# Mutating a minibinder against a CdiI immunity protein

The target is a CdiI immunity protein domain-containing protein from Eubacteriales.

Target sequence: MDESVQVKSIFNDFYVLFNANKGVLALYDKYKDSNLFMALIGNLDLAVESDANMIMKETYAFYKRYADRELSDEDWDAAVEDFKRINNAWDNQWCKEHMLELLGILEAQEKERKSKQVA

Starting binder: SEEKKEQIREQLKEFFTQIKEQIKKVPPEEFAKHNKEYLNLLSLMRKILSRNPDLIDEIEEVFDALAELVEGVDNKKIKKEFKELKKLIKKVKQ

Co-folded model of the target and the binder:
Amino acid sequence: MDESVQVKSIFNDFYVLFNANKGVLALYDKYKDSNLFMALIGNLDLAVESDANMIMKETYAFYKRYADRELSDEDWDAAVEDFKRINNAWDNQWCKEHMLELLGILEAQEKERKSKQVA
Amino acid sequence: SEEKKEQIREQLKEFFTQIKEQIKKVPPEEFAKHNKEYLNLLSLMRKILSRNPDLIDEIEEVFDALAELVEGVDNKKIKKEFKELKKLIKKVKQ
């Protein structure tokens, strides 16, 4: 399944799970093959040790900043710097692990985009 | 907050209780088709247990439900992760 299509859906559904105490199983059934989702629920206990809502706003904004467009080498350098800045600022393993998955999704999207450009 | 931490712990307990019942219904051929998902589940169980030993009862029940399915699968990563989880369960129970 294309994880890039699911990112917004996962963030919205996880926000509801975290803030409205919805059950984990229903979302597990929907997203159990997503590395991003599994990073979010697999470290659910660590999310409460920080400001999870603010982290998610920032990590989703990071994804949106680079998703669904062509990325130059300069854009990739900026994405790597943003990745480092966000992870250093929050210093939270839940943040670090789902940020790593977001970066992996961006890498996969860029590889797919470049492969479609082949004549 | 401490109230939020308790809510999360109860959500995890409920999840493991429910997933155990789901696993009991899984035929071996369906388990084999979903190797990635079960590898992810085993990894999640190990991560959560390592930080939350008070969830041992719920997690061990899931582990027990998985045991025959894992024995019948030809997947080295699943067998390795299952073995690592078994070691952690034994350590927590001492």

All structures and binding effects here are computed, not measured.

## E37→I

What does E37→I do to binding?

Result: It is predicted to strengthen binding. In binder helix 3, E37 lies against target K32 and D33, close to the negative charge of D33. Isoleucine keeps that packing and probably helps by removing the repulsion. This becomes the best design so far.

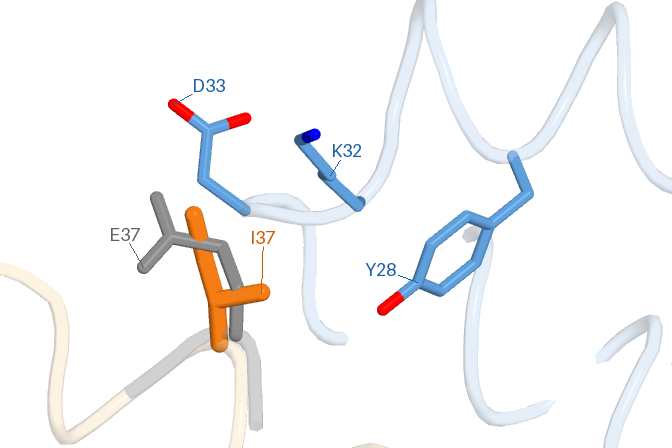
E37→I beside target Y28, K32 and D33, with the old side chain gray, the new one orange and target residues blue. Only one of the repeated predictions is pictured each time, with dashes for its possible hydrogen bonds; a bond that most other predictions lack is treated as absent in the text.

## I37→L

Is the I37→L variant predicted to bind more strongly?

Result: No, it appears to bind more weakly. Leucine still touches target K32 but loses D33. Both side chains are uncharged, so isoleucine's branching near the backbone seems to fit this spot better. I37 stays.

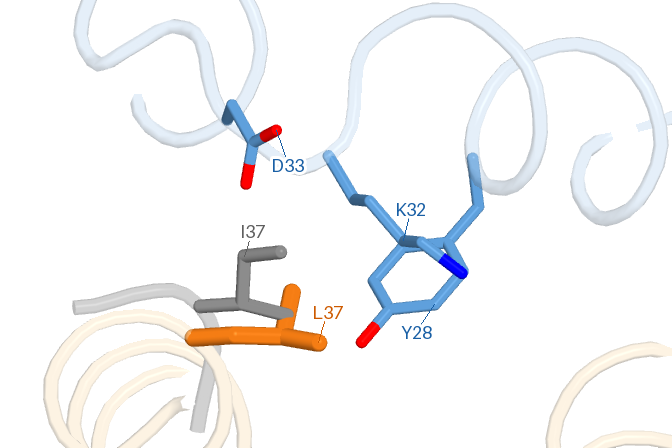
I37→L beside target Y28, K32 and D33.

## I8→F + L12→Y + F15→L

Is I8→F + L12→Y + F15→L a gain or a loss?

Result: A predicted gain. In binder helix 1, F8 extends isoleucine's contact with target F18 and L44 to L17, N21 and V48. Where leucine only grazed target L44, Y12 packs against it and hydrogen-bonds to the backbone of target I41 and L44. L15 keeps target L25 and Y28 but gives up V24. Fuller coverage of this hydrophobic patch may explain the gain, though no mutation is isolated. All three carry forward.

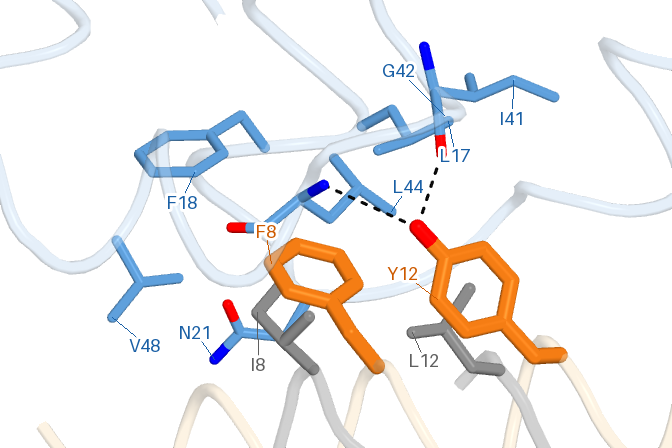
I8→F and L12→Y among target L17, F18, I41, L44 and V48.

## L15→F + K47→R + R51→E

What does L15→F + K47→R + R51→E do to binding?

Result: Modelled binding weakens sharply. F15 touches target L25 and Y28 as leucine did. In helix 3, R47 keeps the salt bridge to target E97 and adds E101. E51 loses arginine's bonds to target N43 and D45 and places an acid near D45, a plausible liability. The set is dropped.

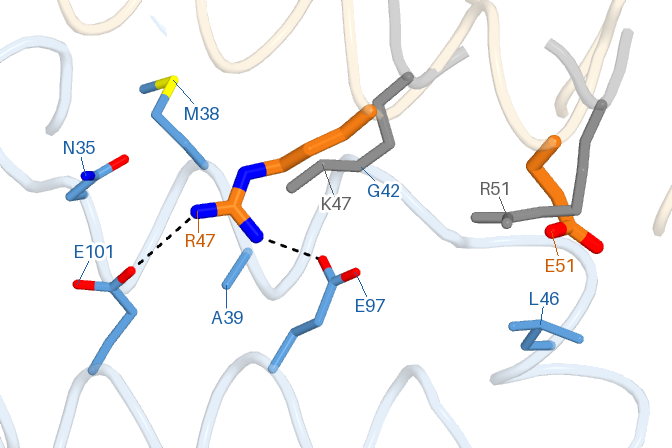
K47→R and R51→E near target L46, E97 and E101.

## F8→L + Q11→N + L44→K

Is F8→L + Q11→N + L44→K predicted to bind more strongly?

Result: No, far more weakly. In helix 1, L8 loses target L17, F18 and N21, and the shorter N11 gives up glutamine's backbone hydrogen bonds to target G23 and V24. In helix 3, K44 reaches target E97 but leaves Y28 and I41. The new salt bridge apparently cannot offset these losses, and none is kept.

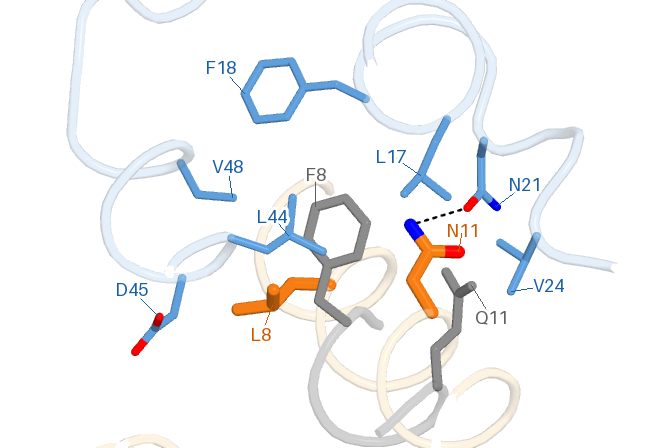
F8→L and Q11→N near target L17, F18, N21 and V24.

## Q11→M

Is Q11→M a gain or a loss?

Result: Seemingly a wash in the prediction. Methionine trades glutamine's hydrogen bonds to the backbone of target N21, G23 and V24 for packing against L17 and V24. Nonpolar contact may compensate for the polar bonds. Q11 stays.

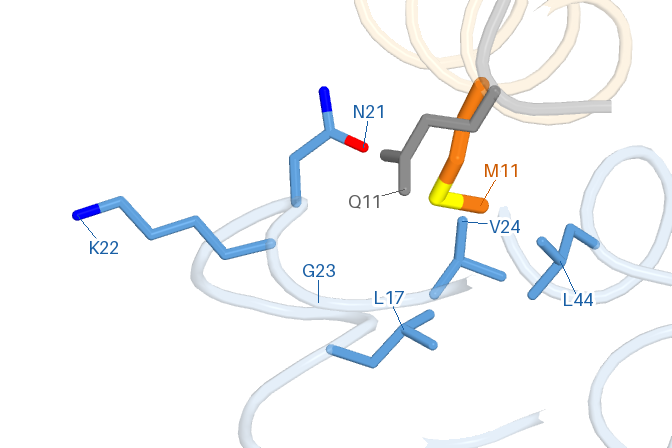
Q11→M beside target L17, N21, G23 and V24.

## R51→G

What does R51→G do to binding?

Result: Nothing notable; predicted binding holds steady. Glycine gives up the salt bridge to target D45, the hydrogen bond to N43 and the packing on L46. Binder R9 pairs with D45 instead, perhaps covering the loss. R51 seems dispensable but is retained.

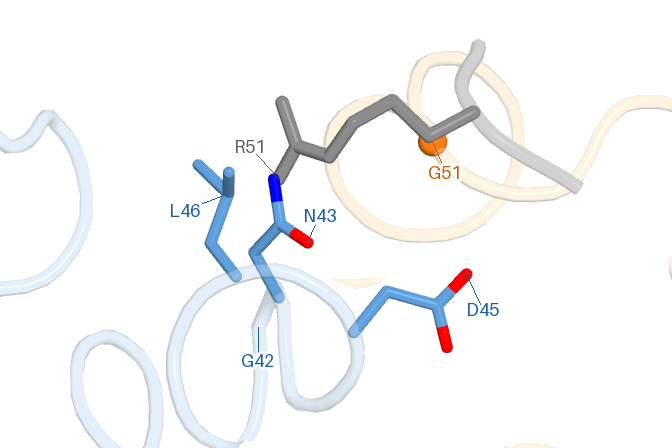
R51→G beside target N43, D45 and L46.

## L44→M

Is the L44→M variant predicted to bind more strongly?

Result: No, more weakly. Binder L44 rests on target Y28, M38 and I41, while methionine exchanges Y28 for G42. Compact, branched leucine probably fills this hydrophobic site better than a flexible chain does, and it stays.

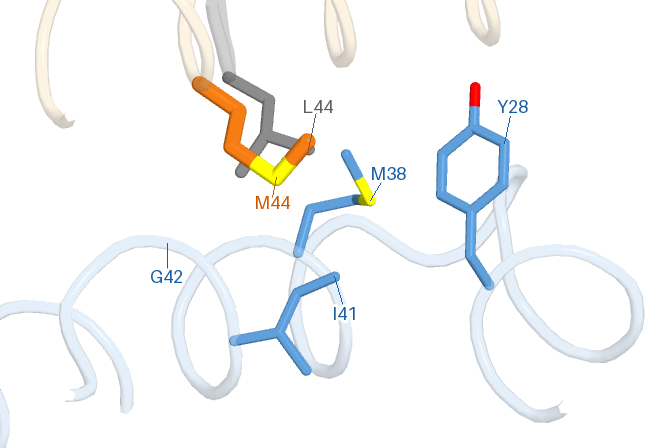
L44→M among target Y28, M38, I41 and G42.

## Q7→N + E14→V + Q22→R

Is Q7→N + E14→V + Q22→R a gain or a loss?

Result: A gain, as modelled. Along helix 1, N7 loses its predecessor's hydrogen bond to target N21, and V14 has less contact with target L25 than glutamate had. R22 turns a glancing contact with target D29 into a salt bridge. That pairing is the likeliest benefit, though it is not tested alone. This becomes the best design so far.

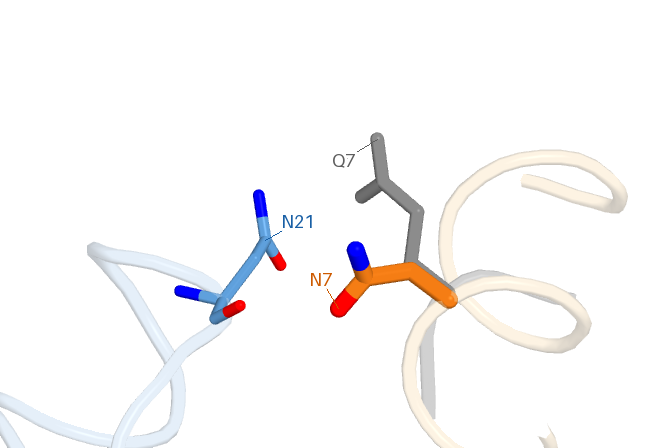
Q7→N beside target N21.

## Q11→L + K47→T + I48→L

What does Q11→L + K47→T + I48→L do to binding?

Result: Predicted binding falls steeply. L11 touches target N21 and V24 but cannot make glutamine's hydrogen bonds, and short, neutral T47 loses the salt bridge to target E97. In helix 3, L48 meets target G42 as isoleucine did. Since methionine is tolerated at 11, the lost hydrogen bonds alone seem an insufficient explanation. The set is discarded.

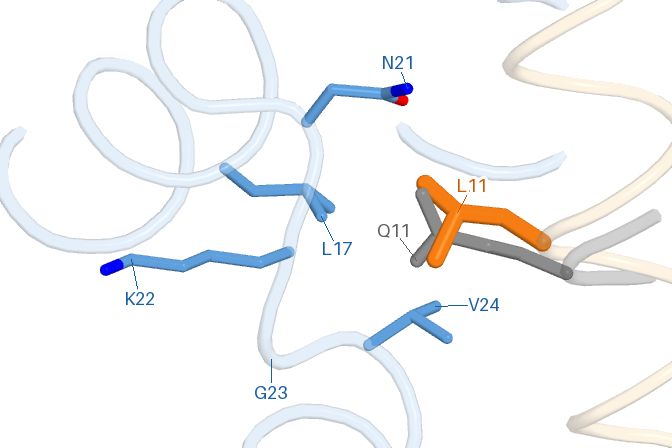
Q11→L beside target N21, G23 and V24.

## N7→Q + L15→Y + N40→W

Is N7→Q + L15→Y + N40→W predicted to bind more strongly?

Result: No, much more weakly. Q7 loses a faint contact with target N21, and Y15 keeps target L25 and Y28. In helix 3, W40 retains target M38 and adds Y28, but loses asparagine's hydrogen bond to the K32 backbone. Two larger rings around Y28 may crowd the interface. Nothing carries forward.

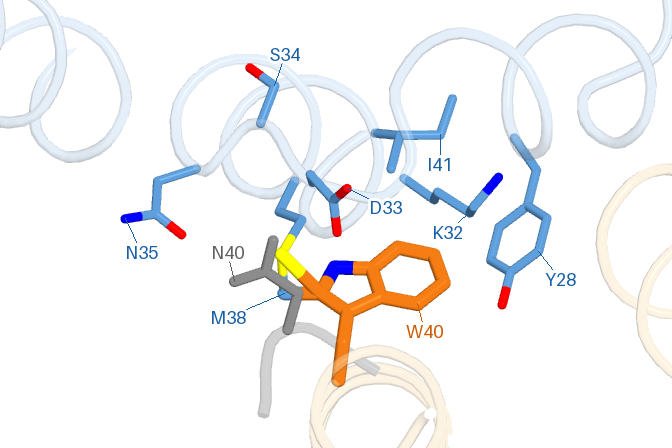
N40→W near target Y28, K32 and M38.

## K47→R

Is K47→R a gain or a loss?

Result: Neither, by the prediction. Arginine moves from target G42 and N43 toward A39 and the M38 backbone while preserving the salt bridge to E97. Either positive side chain seems to serve, which points to the other mutations in the earlier candidate containing R47. K47 stays.

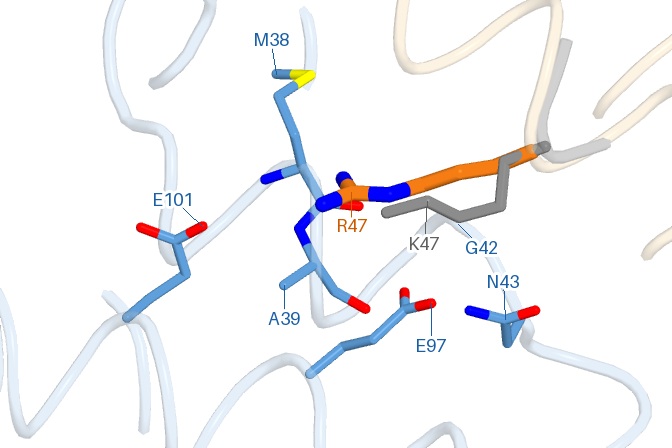
K47→R near target M38, A39 and E97.

## Q11→N + Q18→I + L41→A

What does Q11→N + Q18→I + L41→A do to binding?

Result: It is expected to weaken binding. N11 hydrogen-bonds to target N21 but no longer to G23 or V24, and binder K4 loses its bonds to target F18 and N21. I18 in helix 1 adds target Y28 to its L25 contact, while position 41 in helix 3 only brushes Y28 either way. Asparagine may be too short for this loop, but the blame is uncertain. The set is dropped.

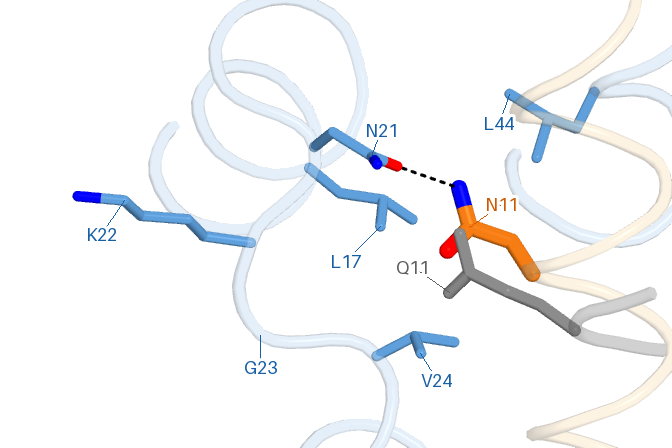
Q11→N beside target N21, G23 and V24.

## Q11→N + L15→V + N40→L

Is Q11→N + L15→V + N40→L predicted to bind more strongly?

Result: No, far more weakly, and the candidate has no reliable modelled placement, so its contacts are unknown. The mutations shorten the side chains that met target N21, V24, L25 and Y28, and remove the amide that bonded to the target K32 backbone. Weakening several anchors together may be too much. None is kept.

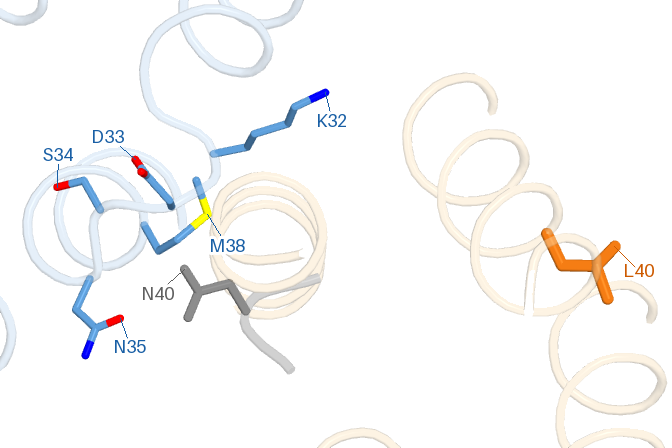
N40→L near target K32 and M38, with the variant laid onto the earlier design's pose.

## K5→Y + L15→F + I48→A

Is K5→Y + L15→F + I48→A a gain or a loss?

Result: A large predicted loss. In helix 1, Y5 forfeits lysine's salt bridge to target E49 and most of its packing there. F15 still meets target L25 and Y28, while A48 retreats from target G42. Lost charge pairing and looser packing could both contribute. The best design so far stands.

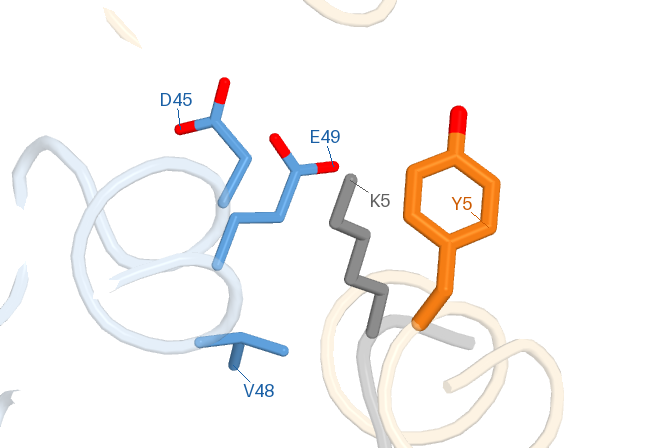
K5→Y beside target D45, V48 and E49.

## L15→Y + K36→R + R51→D

What does L15→Y + K36→R + R51→D do to binding?

Result: Computed binding drops sharply, and the binder sits differently. Y15 moves from target L25 and Y28 to M38 and G42. R36 in helix 3 leaves target D33 and N35 for F18 and E49, and D51 leaves target D45 and L46 for Y28 and K32. A bulky 15 and an acid near D45 may disfavor the original placement. The set is discarded.

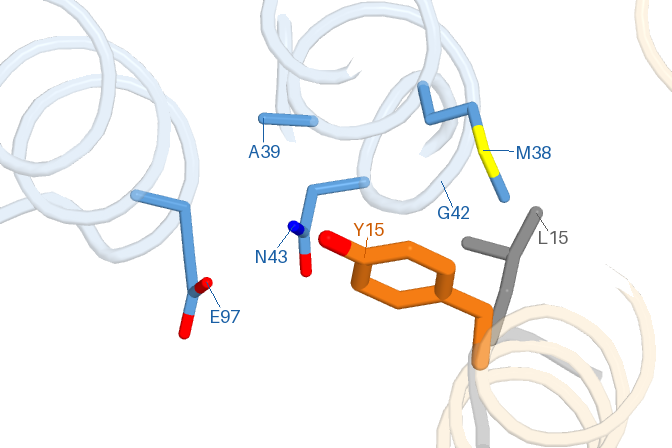
L15→Y near target M38 and G42, with the old binder laid onto the new pose.

## K4→A + L41→R + R51→N

Is K4→A + L41→R + R51→N predicted to bind more strongly?

Result: No, much more weakly. In helix 1, A4 loses lysine's hydrogen bonds and packing with target F18 and N21, keeping only V48. R41 gains a hydrogen bond to target Y28, and N51 exchanges target D45 and L46 for N43. Because glycine is tolerated at 51, suspicion falls more on the lost lysine or the new charge at 41. None carries forward.

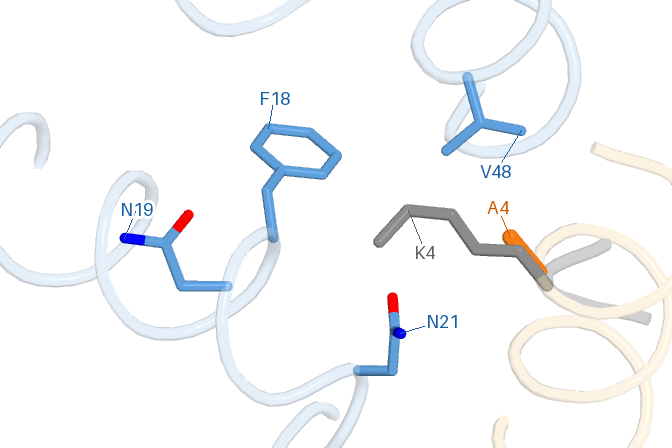
K4→A beside target F18, N21 and V48.

## N35→S

Is N35→S a gain or a loss?

Result: Seemingly neither in the model. Binder position 35, in helix 3, makes no lasting target contact with either small polar side chain, so little change is unsurprising. Asparagine stays.

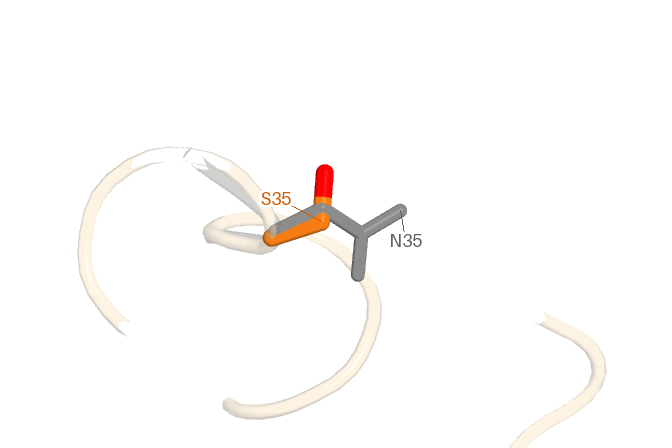
N35→S, with no target residue close enough to be drawn.

## I19→A + I48→V + K90→E

What does I19→A + I48→V + K90→E do to binding?

Result: Predicted binding is about unchanged. A19 in helix 1 loses target Y28, V48 only skims target G42 where isoleucine packed, and position 90 in helix 5 has no lasting target contact before or after. The trimmed contacts seem secondary, but the mutations are not adopted.

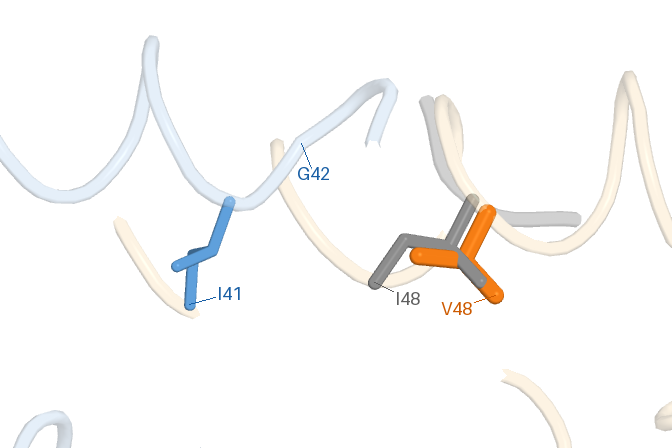
I48→V beside target I41 and G42.

## The best design overall

The best design combines Q7→N + I8→F + L12→Y + E14→V + F15→L + Q22→R + E37→I. It is predicted to bind far better than the start, with a confidently modelled interface.

Final binder: SEEKKENFREQYKVLFTQIKERIKKVPPEEFAKHNKIYLNLLSLMRKILSRNPDLIDEIEEVFDALAELVEGVDNKKIKKEFKELKKLIKKVKQ

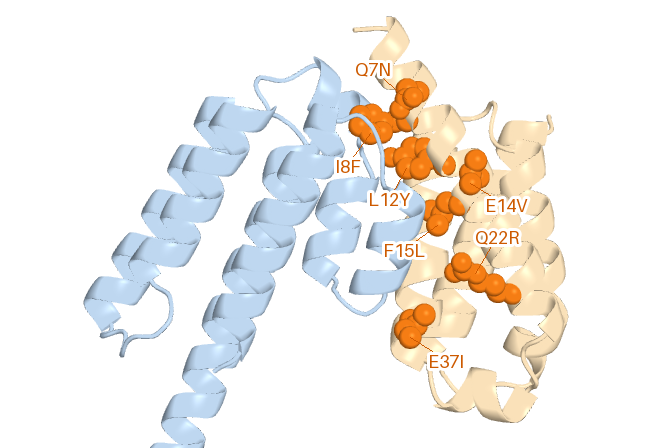
The final complex, with the target pale blue, the binder pale orange and side chains that differ from the start as orange spheres.

## What this target wants

The predictions favor a hydrophobic center formed by binder helices 1 and 3. Aromatic F8 covers target L17, F18, L44 and V48, and Y12 bonds to the backbone of target I41 and L44. Leucines at 15 and 44 flank target Y28. Position 37 favors isoleucine over glutamate or leucine, and position 11 suits a long glutamine or methionine.

At the edges, the predictions favor positive side chains facing target acids: K5 at E49, R22 at D29, and lysine or arginine at 47 facing E97. Binder K4 and N40 add hydrogen bonds to the target backbone. Binder positions 19, 35, 48, 51 and 90 tolerate some change.

The predictions disfavor an acid facing target D33 and methionine at binder position 44. Less certainly, since these occur only in combinations, they argue against acids at 51, lysine at 44, asparagine at 11, aromatics at 15, bulky nonpolar residues at 40, and smaller side chains at 4 or 8.